Q: The target is a SWIM zinc finger family protein from Selenomonadaceae: MRKVYQVTGSHGTPYEVVLTDEDGVLRAHCTCPAGSFGTLCKHVLRIIGENQEAYQALKQHGLSDYYDQFLTKNAEAEKLKREAAIYKKNLARKLLG

The starting nanobody, numbered sequentially along its chain, is: QVQLVESGGGLVQAGGSLRLSCAASGFTSSIKLMGWYRQAPGKEREFVAAINLFIGATYYADSVKGRFTISRDNAKNTVYLQMNSLKPEDTAVYYCAVATEFGFLGEGDFDYWGQGTQVTVSS

The predicted pose of the binder on its target:
């Protein structure tokens, strides 16, 4: 099974996200620069969140927990980065005058 | 015109329960994600729970998983947060948040915020 999703990059550049399920192996690819380099890009991640079919494909292959954990860990990581920045700013105020 | 109205906050004893509601109105585009953030005095606002209205998936911060449940009313743009086994560290202002574009549950991925409702858990 092969499904193609149209996505738009930051400058309006069209990209495609391709999901394939062949012999029980789910694969994803995006034609954007990051995807062409072999990176799991934001476009693939957005397609999973936008499409029931894509999310269910992950779930059927036991992969949806990885996706869900990424989202929750991303939320926690952003909070921790903001907290660290506050401590760094306060230290800078003391050390640099 | 766009409104997010939180309700259900209050004072409760540790071990108790509260149910928060958030009603969204006035949106002209689809609501994609709805969720709850909280902010305790002197701390950064933190993620609590969210629901993806398109795929139905729910997400929880580790600190509330197993105690809090997010749900929605499919007939309305309303979400609920059932908070059980409340602890003093759950004391915070709870904010409803809405995203009209898909994102990754970062605070910046939500473009509309409610005014907040106070939850106070006494020991």
């Amino acid at each position: 099974m092969r499904k193609v999703y149209q996505v738009t990059g930051s400058h309006g550049t069209p990209y495609e996200v391709v999901l394939t399920d062949e012999d029980g192996v789910l694969r994803a690819h995006c034609t954007c620069p990051a995807g062409s380099f072999g990176t799991l890009c934001k476009h693939v991640l957005r397609i999973i969140g936008e499409n029931q079919e894509a999310y269910q494909a992950l779930k059927q292959h036991g992969l949806s927990d990885y996706y869900d954990q990424f989202l929750t860990k991303n939320a926690e990581a952003e909070k921790l980065k903001r907290e660290a920045a506050i401590y760094k700013k306060n230290l800078a105020r003391k050390l640099l005058g | 015109q766009v409104q997010l109205v939180e309700s259900g906050g209050g004072l409760v004893q540790a071990g108790g329960s509260l149910r928060l509601s958030c009603a969204a109105s006035g949106f002209t585009s689809s609501i994609k994600l709805m969720g709850w953030y909280r902010q305790a005095p002197g701390k950064e606002r933190e993620f609590v729970a969210a629901i993806n209205l398109f795929i139905g998936a729910t997400y929880y911060a580790d600190s509330v998983k197993g105690r809090f449940t997010i749900s929605r009313d499919n007939a309305k743009n309303t979400v609920y947060l059932q908070m059980n086994s409340l602890k003093p560290e759950d004391t915070a202002v709870y904010y409803c948040a809405v995203a009209t574009e898909f994102g990754f549950l970062g605070e910046g991925d939500f473009d509309y915020w409610g005014q907040g409702t106070q939850v106070t858990v006494s020991s």

A: Every structure and binding effect described here is a computational prediction, not a measurement.

Q: With the starting design as the template, take L105P/E107K in CDR3. L105 rests on target L71, and E107 forms a salt bridge with target R82. I'm curious: is this variant predicted to hold the target more firmly?

A: No, far less firmly, and no reliable binding mode emerges. Lysine probably repels R82, and proline may distort the loop, but their effects can't be separated.

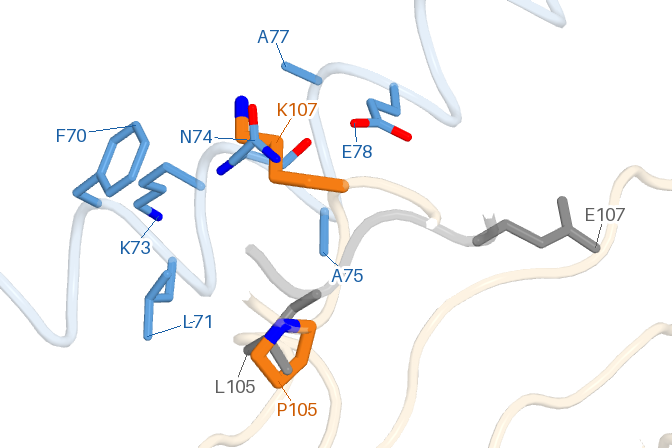
L105P/E107K overlaid on the template's pose near target L71, N74 and E78, with old side chains gray, new ones orange and target residues blue. In every panel, a dashed line is a polar contact in that particular model; a bond that most other predictions lack is treated as absent in the text.

Q: In I55E/F102V, CDR2's I55 lies against target G49, Q52 and Y55, and CDR3's F102 against target G49 and E50. I only have budget for variants predicted to improve binding. Does this qualify?

A: It doesn't; predicted binding falls sharply, and the nanobody can't be placed with confidence. Burying a charge where isoleucine sat may be costly, though F102V could contribute.

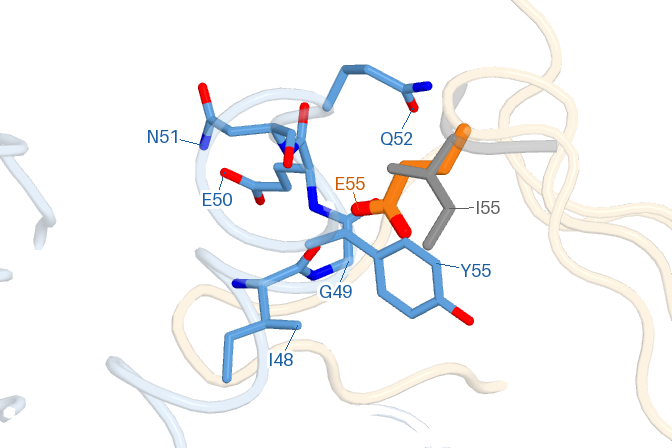
I55E overlaid on the template's pose beside target G49, Q52 and Y55.

Q: F104 touches target K42, L45, F70 and L71, with a backbone hydrogen bond to N74, and L105 touches target L71. Does F104V/L105I reduce predicted affinity?

A: No, it seems steady, so the template stays. V104 touches target F70, L71 and N74 but misses K42 and L45. I105 adds target A75 and hydrogen bonds through the backbone, perhaps offsetting the lost ring.

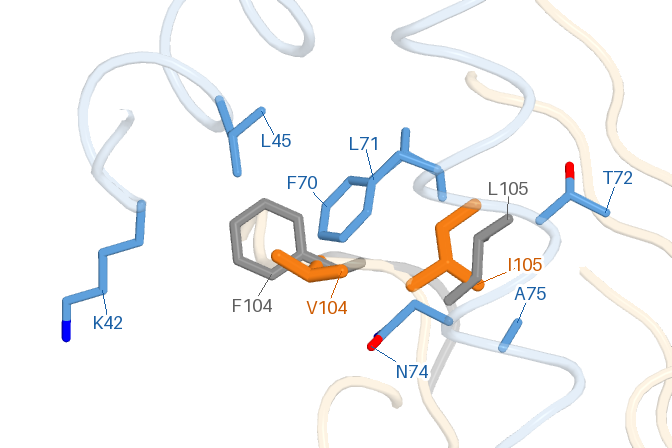
F104V/L105I among target L45, F70, L71, N74 and A75.

Q: CDR2's Y59 sits on target D68 and L71, and F102 on target G49 and E50. Does Y59R/F102Y give a firmer modelled grip?

A: No, a much weaker one, with no dependable pose. Arginine might pair with D68 but may cover L71 less well than a ring, and the hydroxyl at 102 may not fit.

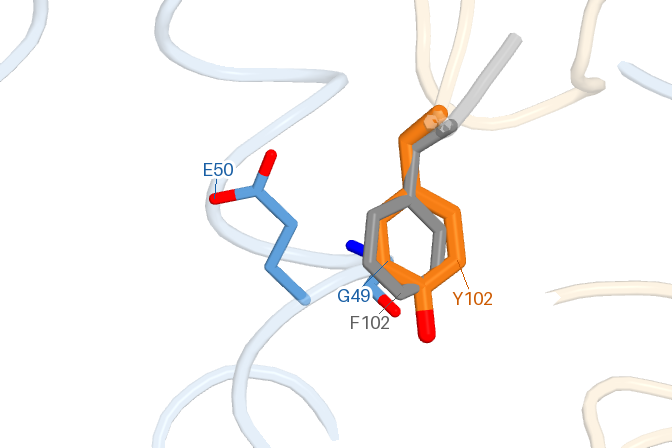
F102Y overlaid on the template's pose beside target G49 and E50.

Q: I55Y/Y59F changes the CDR2 residues touching target G49, Q52 and Y55, and target D68 and L71, respectively. Does it earn a place in my budget?

A: It doesn't; computed binding drops steeply and the placement is uncertain. Tyrosine may be too bulky at binder position 55, or the hydroxyl removed from 59 may matter.

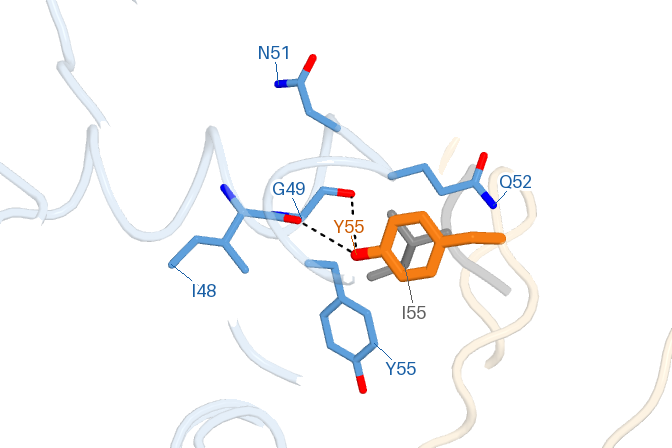
I55Y near target G49, Q52 and Y55.

Q: CDR2's F54 only grazes target G49, E50 and Q52, while L105 leans on target L71. Does F54H/L105A lower affinity?

A: Yes, predicted affinity falls a long way, and no convincing complex forms. Alanine is probably too short to cover L71; histidine's share is unknown.

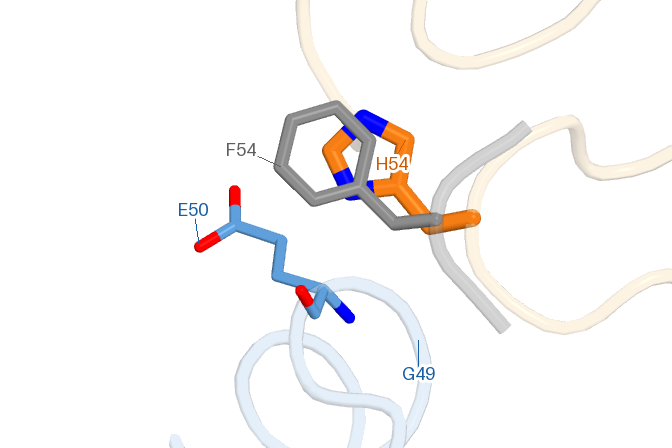
F54H beside target G49 and E50.

Q: F54I/L105F alters the same positions, one skimming target E50 and the other on target L71. Is the target held more firmly?

A: Yes, more firmly in the prediction, and this becomes the template. I54 now packs against target E50, and F105 keeps L71. Binder K32 gains a salt bridge to E50, and binder Y59 a hydrogen bond to target D68. A closer hydrophobic fit may explain it, though neither mutation is isolated.

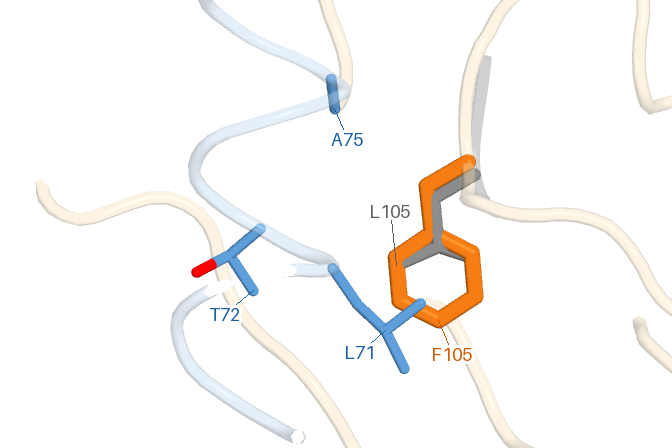
L105F next to target L71, T72 and A75.

Q: Here I55 contacts target Q52 and Y55, and E107 both lies against and pairs with target R82. Is I55S/E107D worth paying for?

A: It isn't; predicted binding goes far down. S55 only brushes Q52. D107 keeps the salt bridge but sits near the like charge of target E78. Lost packing and repulsion could both contribute.

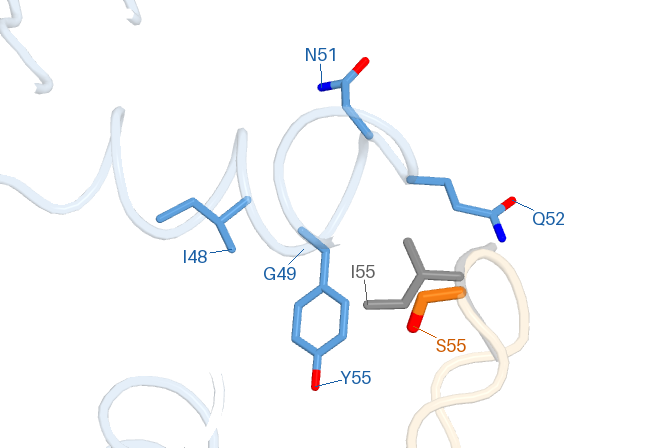
I55S near target G49, Q52 and Y55.

Q: In CDR3, E101 lies near the like-charged target E50, and F102 spans target R46, G49, E50, Y67 and L71. Does E101T/F102V cost affinity?

A: No, predicted affinity increases, and both mutations join the template. T101 rests on target R46, while V102 touches G49 and E50 and hydrogen bonds to E50 through its backbone. Relief of charge repulsion is a plausible cause. Valine's success here also suggests that I55E was the main problem in I55E/F102V.

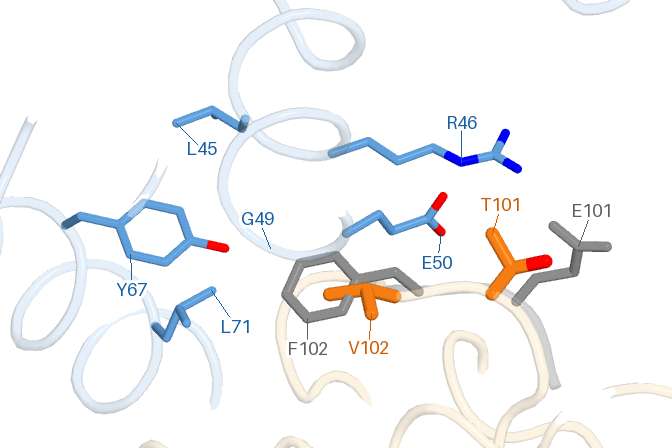
E101T/F102V among target R46, G49, E50, Y67 and L71.

Q: I55 now touches target G49 and Y55, and V102 target G49 and E50. Would I55S/V102F tighten the hold?

A: No, the modelled hold is weaker. F102 adds target R46 and L71 and keeps the backbone bond, but S55 hardly reaches the target. Losing isoleucine's packing probably outweighs anything the ring adds.

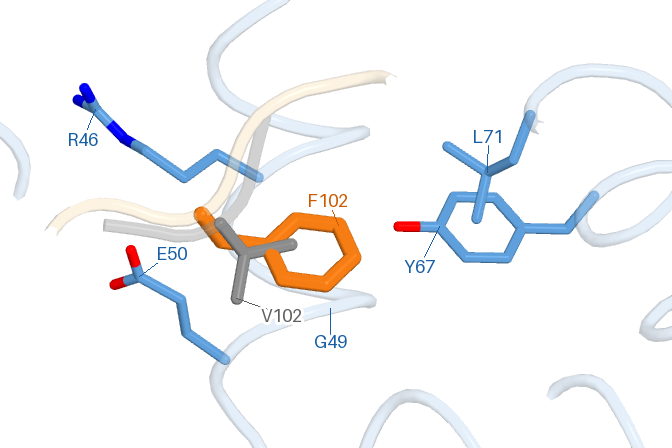
V102F among target R46, G49, E50, Y67 and L71.

Q: I54 sits against target E50, and E107 pairs with target R82. Does I54V/E107R make the cut?

A: It doesn't; predicted binding drops heavily. V54 still touches E50, but R107 finds no stable partner. Binder R45 loses its backbone bond to R82, and binder K32 its salt bridge to E50. Charge reversal beside R82 is the likelier cause, echoing E107K.

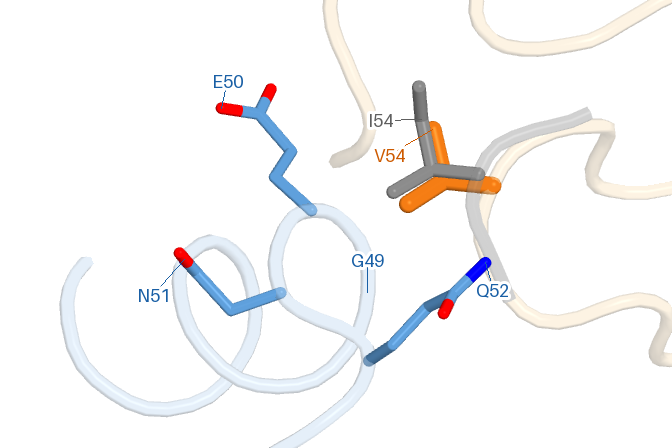
I54V beside target G49, E50 and Q52.

Q: Y59 hydrogen bonds to target D68 and also covers L71 and T72, while V102 sits on target G49 and E50. Does Y59H/V102H weaken affinity?

A: Yes, computed affinity decreases greatly. H59 keeps L71 and bonds to T72 but lets go of D68, and H102 scarcely meets E50. Binder framework residue E44 also loses its salt bridge to target R82, so the smaller ring at 59 and the poorer fit at 102 may shift the whole nanobody.

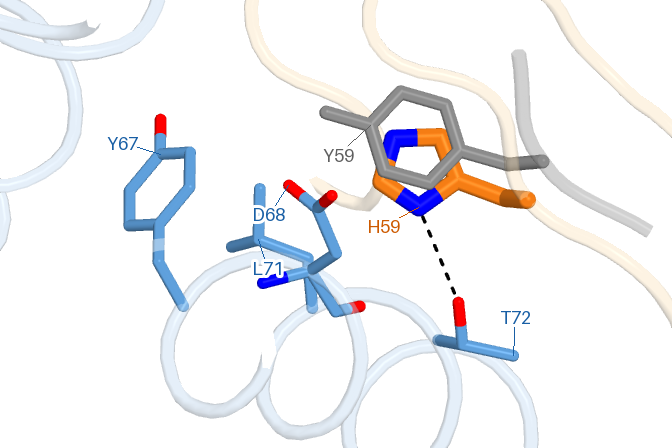
Y59H among target D68, L71 and T72.

Q: I55 lies on target G49 and Y55, and F105 on target L71 and A75. Does I55V/F105L bind more firmly?

A: No, about as firmly by prediction, so the template is unchanged. V55 keeps both contacts, and L105 keeps L71. Both sites seem to tolerate a somewhat smaller hydrophobic side chain.

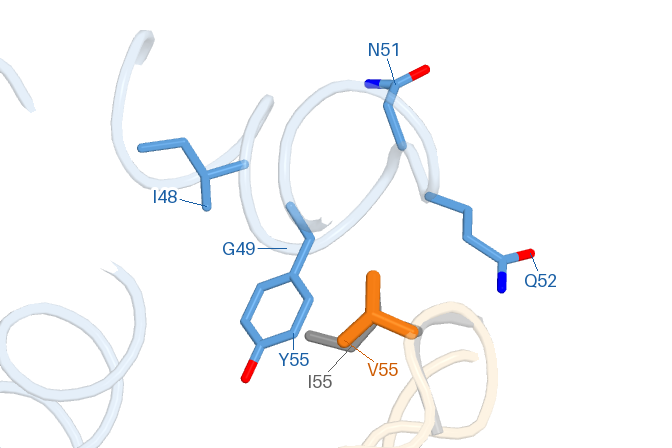
I55V near target G49, Q52 and Y55.

Q: I55S/F105Y replaces those same residues, on target G49 and Y55 and on target L71 and A75. Should I fund it?

A: No; predicted binding is far lower, with no trustworthy pose. Serine likely gives up packing again, and tyrosine may push a hydroxyl into a nonpolar patch.

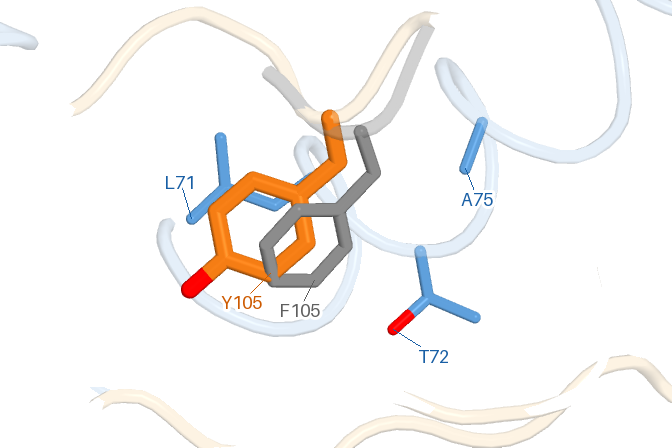
F105Y next to target L71, T72 and A75.

Q: CDR1's K32 forms a salt bridge with target E50 and lies near target R46, which T101 touches. Does K32D/T101R reduce affinity?

A: Yes, predicted affinity falls sharply, and the binding mode is unresolved. The mutations could put aspartate beside E50 and arginine beside R46, creating two repulsive pairs.

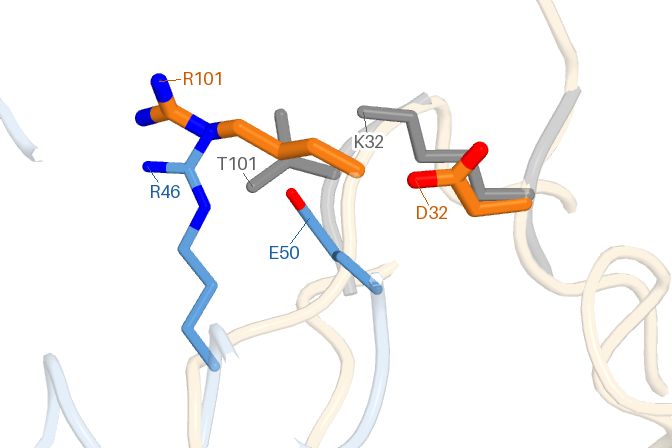
K32D/T101R overlaid on the template's pose beside target R46 and E50.

Q: F105 covers target L71 and A75, while its CDR3 neighbor G106 only skims target N74 and E78. Does F105M/G106N leave the target more firmly bound?

A: Yes, the predicted hold is firmer, making this the template. M105 keeps both contacts, and N106 hydrogen bonds to N74 and rests against E78. Binder Y59 loses its hydrogen bond to target D68, but filling the space beside glycine plausibly more than compensates. Methionine may help too.

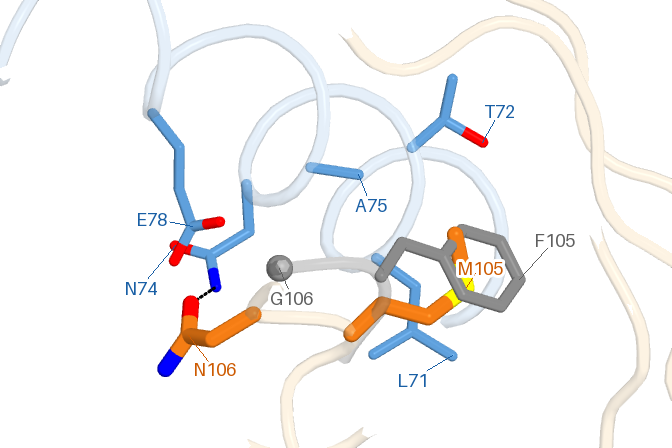
F105M/G106N among target L71, N74, A75 and E78.

Q: Which design is best overall?

A: That one, carrying F54I/E101T/F102V/L105M/G106N relative to the start. It is predicted to bind far better, with a confidently modelled interface: QVQLVESGGGLVQAGGSLRLSCAASGFTSSIKLMGWYRQAPGKEREFVAAINLIIGATYYADSVKGRFTISRDNAKNTVYLQMNSLKPEDTAVYYCAVATTVGFMNEGDFDYWGQGTQVTVSS

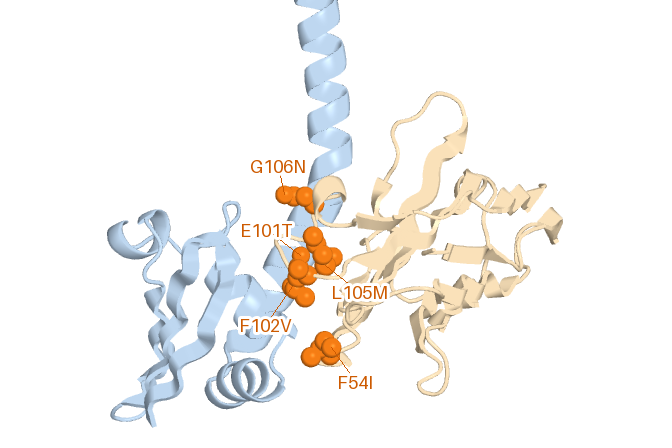
The whole final complex, with the target pale blue, the nanobody pale orange and side chains that differ from the start as orange spheres.

Q: What does this target want from a binder?

A: The predictions favor hydrophobic cover on two helical patches, though mutations came in pairs, so single preferences are inferences. Around target G49, E50 and Y55, they favor branched side chains at binder positions 54 and 55, with valine or phenylalanine at 102. Around target F70, L71 and A75, they favor Y59, phenylalanine or valine at 104, and a sizeable nonpolar residue such as methionine at 105.

Polar partners complete the interface: binder K32 near target E50, neutral T101 against target R46, N106 bonding to target N74, and E107 pairing with target R82. The unmutated framework residues E44, E46 and D62 form salt bridges with target R82, K79 and K73, respectively.

The predictions argue against serine, glutamate or tyrosine at binder position 55; proline, alanine or tyrosine at 105; histidine or tyrosine at 102; and replacing Y59. They also disfavor placing like charges together, whether an acid near target E50 or a base near target R46 or R82.